The target is an acyl carrier protein from Nonomuraea.

Target sequence: MTTATIDTNALRQILTANLGLDEDVLDDSWDTSLAELGVDSIGVLELQTVIEQKYRVALPETAGELSPAEIYDLVANGG

Starting antibody Fv, each chain numbered sequentially: VH: DVQLQESGPGLVKPSQSLSLTCSVTGYSITSGDVWSWIRQFPGNKLEWMGYINHNGITSFNPSLKSRFSITRDTSKNQFFLKLNSVTTEDTATYYCTRISRKTEGMDFWGQGTSVTVSS VL: DIQLTQTTSSLSASLGDRVTISCRASQDVSNYLNWYQQKPDGTVKLLIYYASRLHSGVPSRFTASGSGRDYSLAISNLEQEDIATYFCQQVLYRALTFGGGTKLEIK

Every structure here is predicted, and every binding outcome is computed from those models rather than measured.

## Trial 1: heavy Y51F, light Y32H

Heavy Y51 hydrogen-bonds to the target backbone at I42 and E46, while light Y32 rests against target S41. With F and H in their places, predicted affinity rises sharply, and this design becomes the incumbent. Heavy F51 lies against target I42, L45 and E46, and light H32 only grazes S41. Removing the hydroxyl probably lets the heavy-chain ring settle onto a hydrophobic patch, though neither change is tested alone.

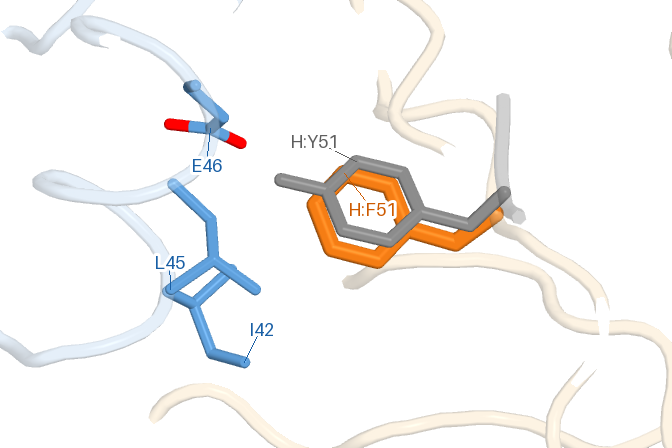
Heavy Y51F with target I42, L45 and E46, the old side chain in gray, the new in orange and target residues in blue. These views use one predicted model apiece and draw its polar contacts as dashes; the text follows the consensus of the predictions, so the two can differ.

## Trial 2: heavy E104F, light Y93H

Heavy E104 hydrogen-bonds to target S41 but sits beside the like-charged D40, and light Y93 leans on target E61. Predicted binding is much weaker after these changes. Heavy F104 merely brushes target I42, and light H93 keeps little contact with E61. The rigid phenyl ring may give up the hydrogen bonds without fitting closely enough to compensate.

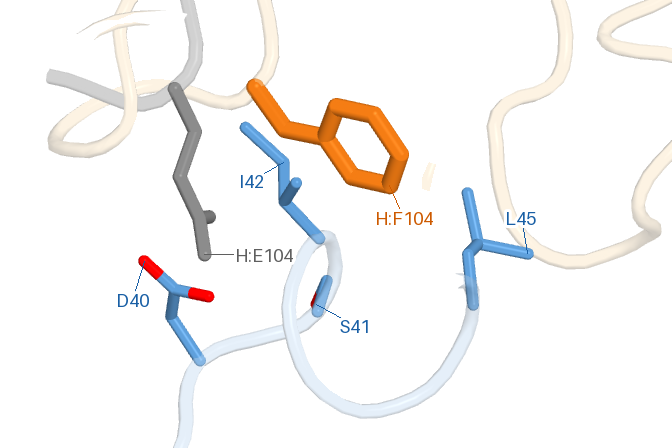
Heavy E104F beside target D40, S41, I42 and L45.

## Trial 3: heavy R101L, light Y93H

Heavy R101 forms salt bridges with target D40 and E46 and lies along I42, while light Y93 contacts target E61. The variant ranks far worse than the incumbent. It cannot be placed reliably on the target. Leucine cannot pair with acidic residues, a plausible cause, although light Y93H may contribute.

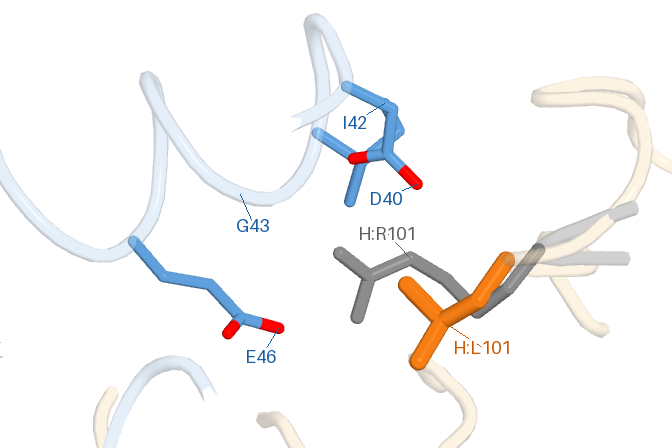
Heavy R101L near target D40, I42, G43 and E46.

## Trial 4: heavy F51Y, heavy R101L

This trial restores the hydroxyl to heavy F51, over target I42, L45 and E46, and removes the arginine bridging target D40 and E46. Predicted affinity falls steeply. No dependable binding mode emerges, perhaps because hydrophobic packing and charge pairing are disturbed together.

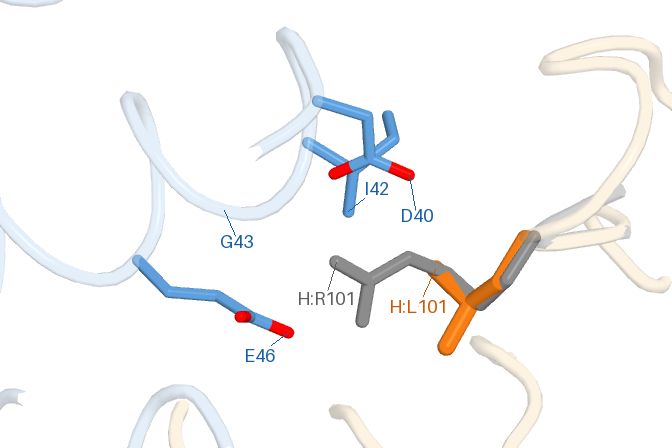
Heavy R101L overlaid on the earlier pose, with target D40, I42, G43 and E46.

## Trial 5: heavy I57V, heavy E104I

Heavy I57 touches target N18 and V50, and heavy E104 hydrogen-bonds to target S41 next to D40. Predicted binding is improved, and both changes enter the incumbent. The shorter heavy V57 only skims its former partners, while heavy I104 fits against target D40 and I42. Trading charge repulsion for nonpolar contact is the likelier source of the gain, but the pair does not prove it.

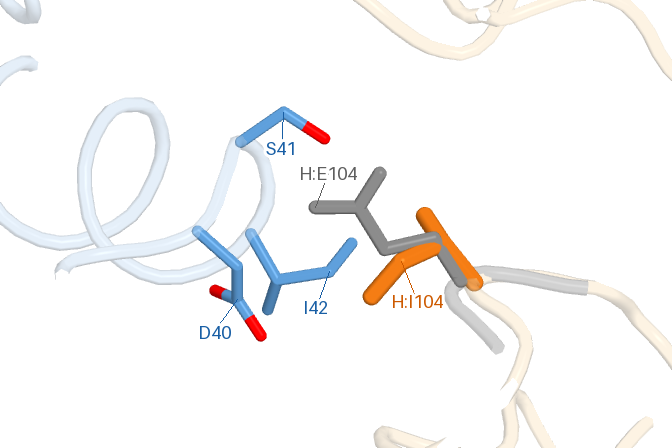
Heavy E104I with target D40, S41 and I42.

## Trial 6: heavy F51D, heavy S59V

Heavy F51 covers target I42, L45 and E46, and heavy S59 hydrogen-bonds to target T49. Replacing them is predicted to be strongly deleterious. The model offers no trustworthy placement. Aspartate would bring negative charge to a hydrophobic patch beside target E46, and valine has no hydroxyl for T49, so either could be responsible.

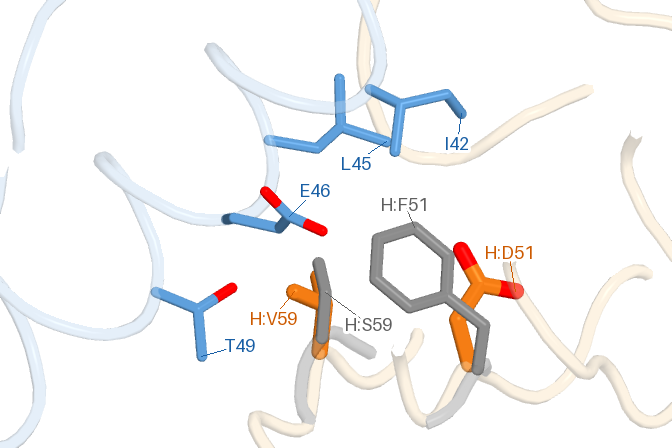
Heavy F51D and S59V overlaid on the earlier pose, with target I42, L45, E46 and T49.

## Trial 7: heavy N55L, heavy I104T

Heavy N55 just reaches target A17, while heavy I104 rests on target D40 and I42. This pair ranks worse. Heavy L55 now meets target N18 and heavy T104 keeps the same neighbours, but heavy R101 loses its contact with I42. The smaller, more polar threonine may cover that hydrophobic side chain less well.

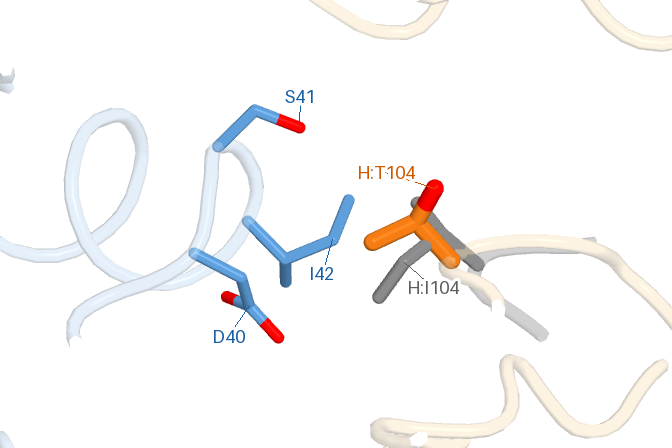
Heavy I104T beside target D40, S41 and I42.

## Trial 8: heavy F51Y, light V91I

Heavy F51 spans target I42, L45 and E46, and the backbone of light V91 hydrogen-bonds to target S41. Predicted binding is greatly reduced. Light I91 keeps that bond and reaches target I42, but heavy Y51 retains only L45. Light R94 also loses target Q48, and light L96 loses L45. The hydroxyl probably unseats the ring, consistent with trial 1, though added bulk at light 91 could also matter.

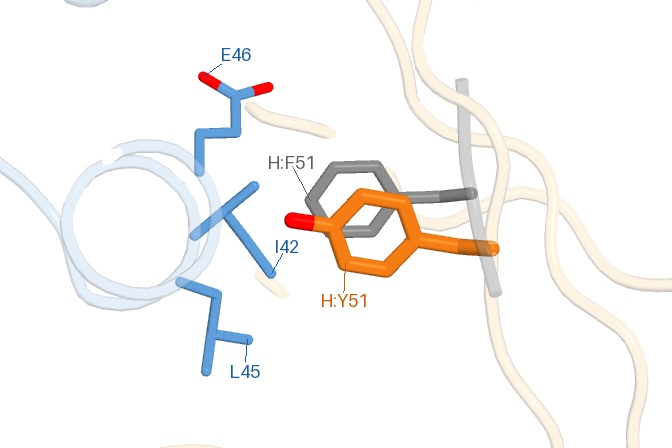
Heavy F51Y with target I42, L45 and E46.

## Trial 9: heavy S59E, heavy R101L

The changes replace heavy S59, hydrogen-bonded to target T49, and heavy R101, paired with target D40 and E46. Predicted affinity falls. The antibody adopts a different pose, with heavy E59 against the like-charged target E61 and heavy L101 scarcely reaching I42. A more negative binder seems poorly suited to this acidic surface.

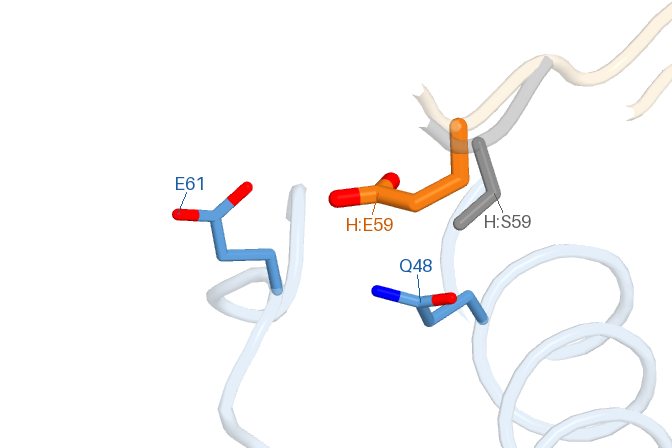
Heavy S59E with target Q48 and E61, the old binder overlaid on the new pose.

## Trial 10: heavy R101L, light N31D

Heavy R101 bridges target D40 and E46, whereas light N31 has no persistent partner on the target. Predicted binding is weaker than the incumbent's. Heavy L101 still lies against target I42, and light D31 stays out of contact. This suggests that nonpolar contact cannot replace the salt bridges, although the added negative charge could also act at a distance.

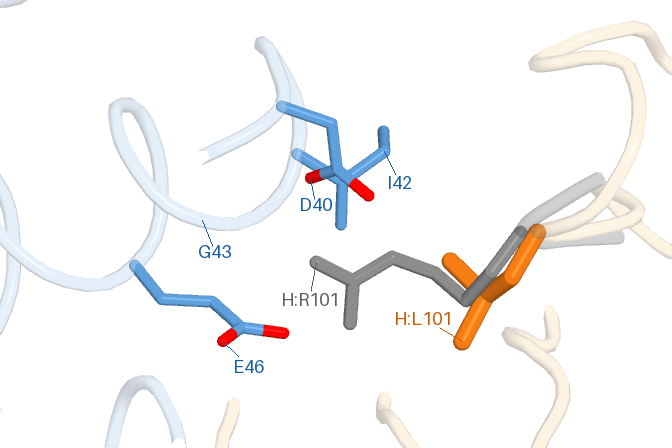
Heavy R101L beside target D40, I42, G43 and E46.

## Trial 11: heavy F51Y, heavy R101Q

Tyrosine replaces the ring on target I42, L45 and E46, and glutamine replaces the arginine between target D40 and E46. The result ranks far worse. Its position on the target is uncertain. A neutral amide is probably a poor substitute for the positive charge, but heavy F51Y confounds that reading.

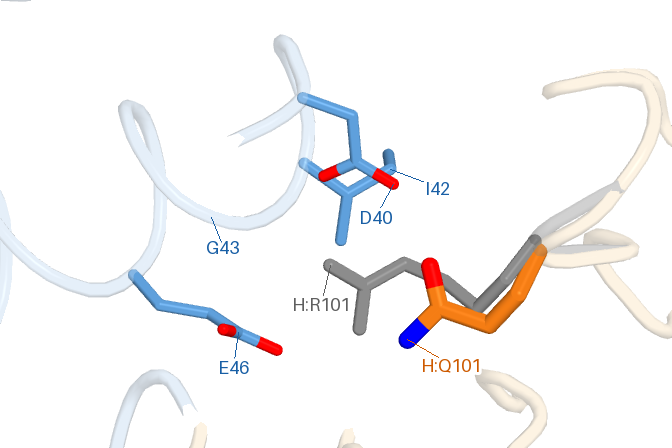
Heavy R101Q overlaid on the earlier pose, with target D40, I42, G43 and E46.

## Trial 12: light R94V, light L96Y

Light R94 runs along target L45 and Q48 and forms a salt bridge with E52, and light L96 also touches L45. Predicted affinity falls sharply. Light V94 keeps only L45, while light Y96 hydrogen-bonds to target S41. Contacts shift elsewhere too: light Y93 trades target E61 for a hydrogen bond to E65, and heavy R101 loses its bridge to E46. The bulky tyrosine or the lost charge may disturb the wider fit.

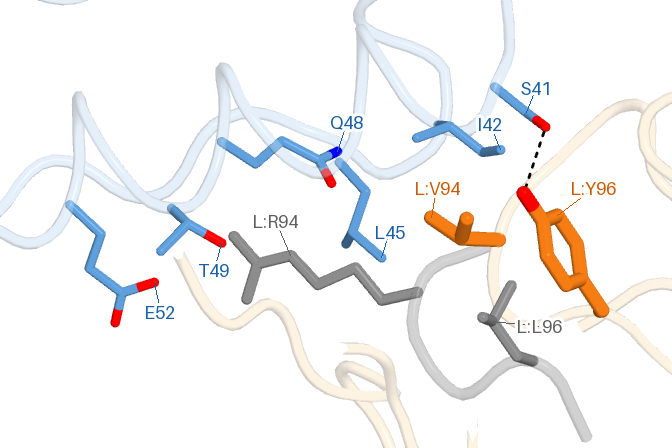
Light R94V and L96Y with target S41, I42, L45, Q48, T49 and E52.

## Trial 13: heavy I99T, light Y93G

Heavy I99 contacts target I42, and light Y93 contacts target E61. With both made smaller, predicted binding is essentially unchanged, and the incumbent stays. Heavy T99 and light G93 make only glancing contacts, while heavy S59 gains packing against target T49. Neither original side chain appears essential, though that new contact may offset a loss.

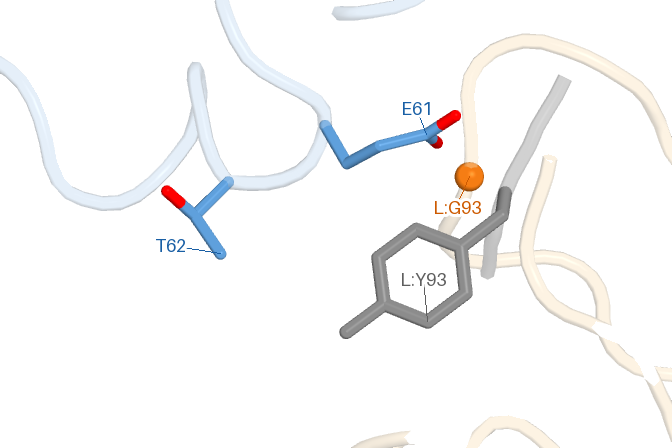
Light Y93G near target E61 and T62.

## Trial 14: heavy T103L, light R53S

Neither heavy T103 nor light R53 consistently touches the target. The pair of changes is predicted to be neutral and is not carried forward. The replacements also make no lasting contact, which probably explains the lack of effect.

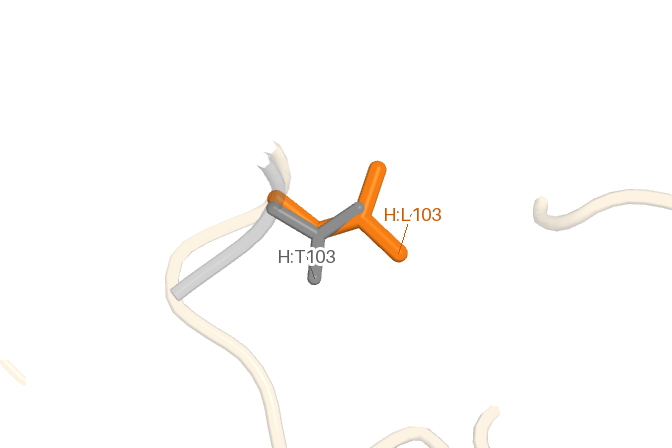
Heavy T103L, with no target residue near enough to draw.

## Trial 15: light R94N, light L96S

Small polar residues replace light R94, which meets target L45, Q48 and E52, and light L96, which meets L45. Predicted binding is much weaker. Light N94 holds only L45, and light S96 has no stable contact. Losing positive charge near an acidic target, losing hydrophobic bulk in the loop, or both may account for this.

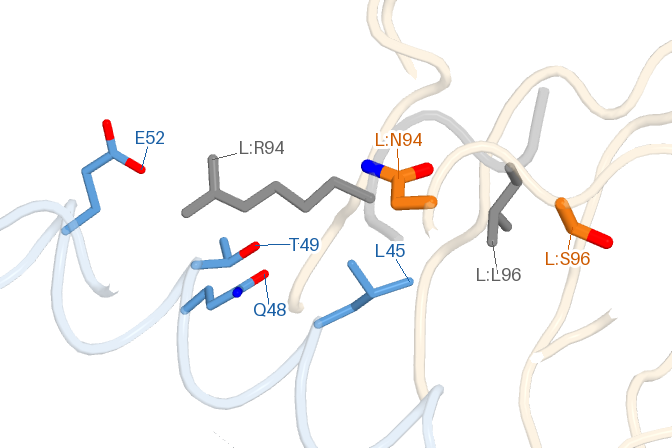
Light R94N and L96S with target L45, Q48, T49 and E52.

## Trial 16: heavy V57H, light R94F

Heavy V57 lightly touches target N18 and V50, while light R94 lies along target L45 and Q48 and pairs with E52. The changes are predicted to be highly deleterious. Heavy H57 grazes N18 and light F94 retains only L45. Target E46 also loses its packing with heavy N53 and its salt bridge with heavy R101. The new rings may displace these central contacts, and the loss of charge could add to the cost.

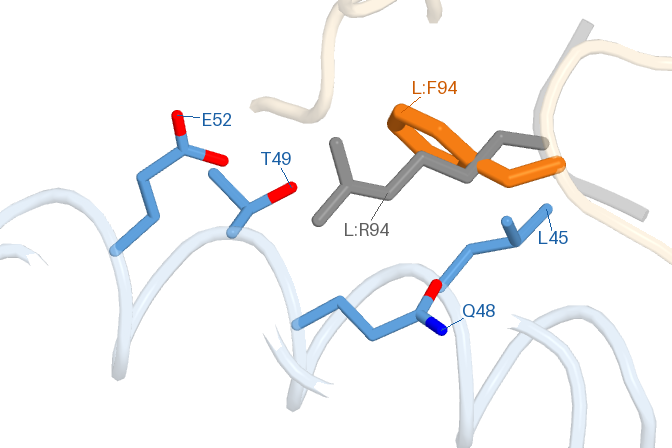
Light R94F beside target L45, Q48, T49 and E52.

## Trial 17: light R94K, light A95P

Light R94 engages target L45, Q48 and E52, while its neighbour light A95 has no regular target contact. Predicted affinity rises, and the variant becomes the incumbent. Light K94 touches only L45, so the E52 salt bridge appears dispensable. Heavy V57 now nestles against target E46, T49 and V50, although heavy S59 loses its hydrogen bond to T49 and light L96 leaves L45. Lysine preserves the charge and proline may stiffen the loop, perhaps reseating the antibody, but their effects are not separated.

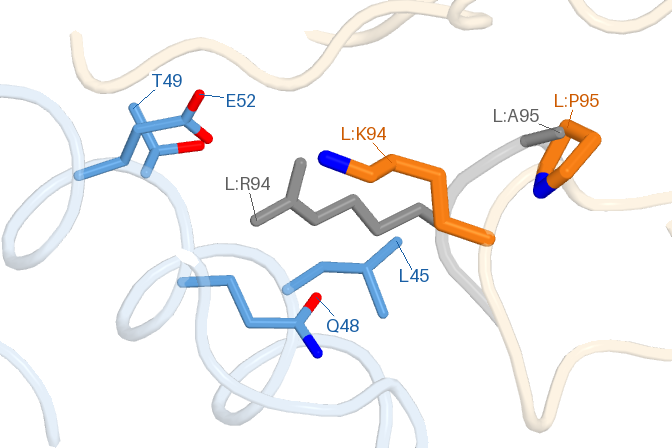
Light R94K and A95P with target L45, Q48, T49 and E52.

## Trial 18: heavy R101L, light S30D

Heavy R101 still pairs with target D40 and E46 and touches I42, while light S30 makes no sustained contact. Predicted binding is greatly reduced. No reliable pose is found, plausibly because removing a positive charge and adding a negative one both work against this acidic site.

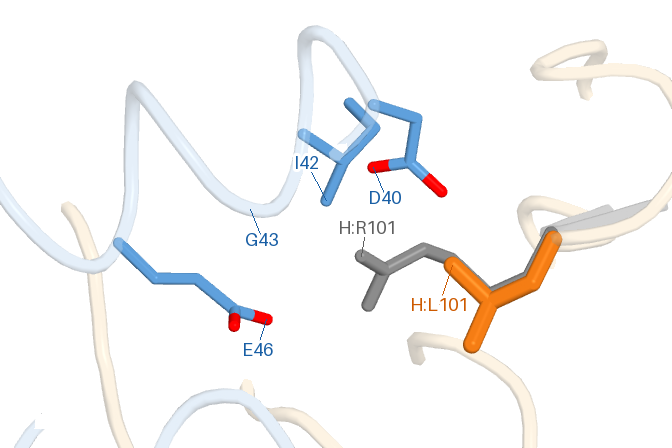
Heavy R101L overlaid on the earlier pose, with target D40, I42, G43 and E46.

## What the predictions favor

The best design is that of trial 17, which ranks far better than the start and has a confidently modelled interface. It carries heavy Y51F, I57V and E104I with light Y32H, R94K and A95P.

Final sequence: VH: DVQLQESGPGLVKPSQSLSLTCSVTGYSITSGDVWSWIRQFPGNKLEWMGFINHNGVTSFNPSLKSRFSITRDTSKNQFFLKLNSVTTEDTATYYCTRISRKTIGMDFWGQGTSVTVSS VL: DIQLTQTTSSLSASLGDRVTISCRASQDVSNHLNWYQQKPDGTVKLLIYYASRLHSGVPSRFTASGSGRDYSLAISNLEQEDIATYFCQQVLYKPLTFGGGTKLEIK

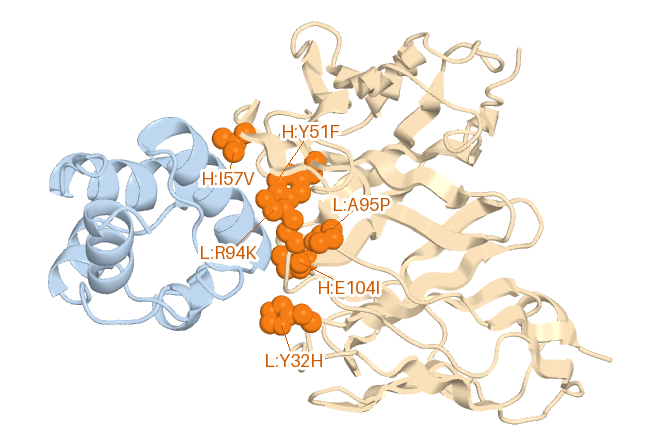
The final complex, with the target pale blue, the binder pale orange and side chains that differ from the start as orange spheres.

The predictions favor nonpolar cover over target I42 and L45, with positive charge facing the surrounding acids. Because changes come in pairs, each positional preference is an inference. In the heavy chain, the models prefer phenylalanine at 51 on the hydrophobic patch, arginine at 101 between target D40 and E46, and isoleucine at 104 against D40 and I42. A compact valine at heavy 57 fits beside target T49 and V50. Light 94 favors a long, positive side chain along target L45, best as lysine followed by proline. Hydrogen bonds support this core, from heavy N53 to target E46, light Q27 to E61, and the backbones of heavy T58 and light V91 to T49 and S41, respectively.

Heavy 99 and 103 and light 53 and 93 appear to leave some room for variation. The predictions disfavor tyrosine or aspartate at heavy 51, uncharged residues at heavy 101 or light 94, and added acidic residues near this site. Phenylalanine or threonine at heavy 104, and tyrosine or serine at light 96, also occur only in variants with weaker predicted binding.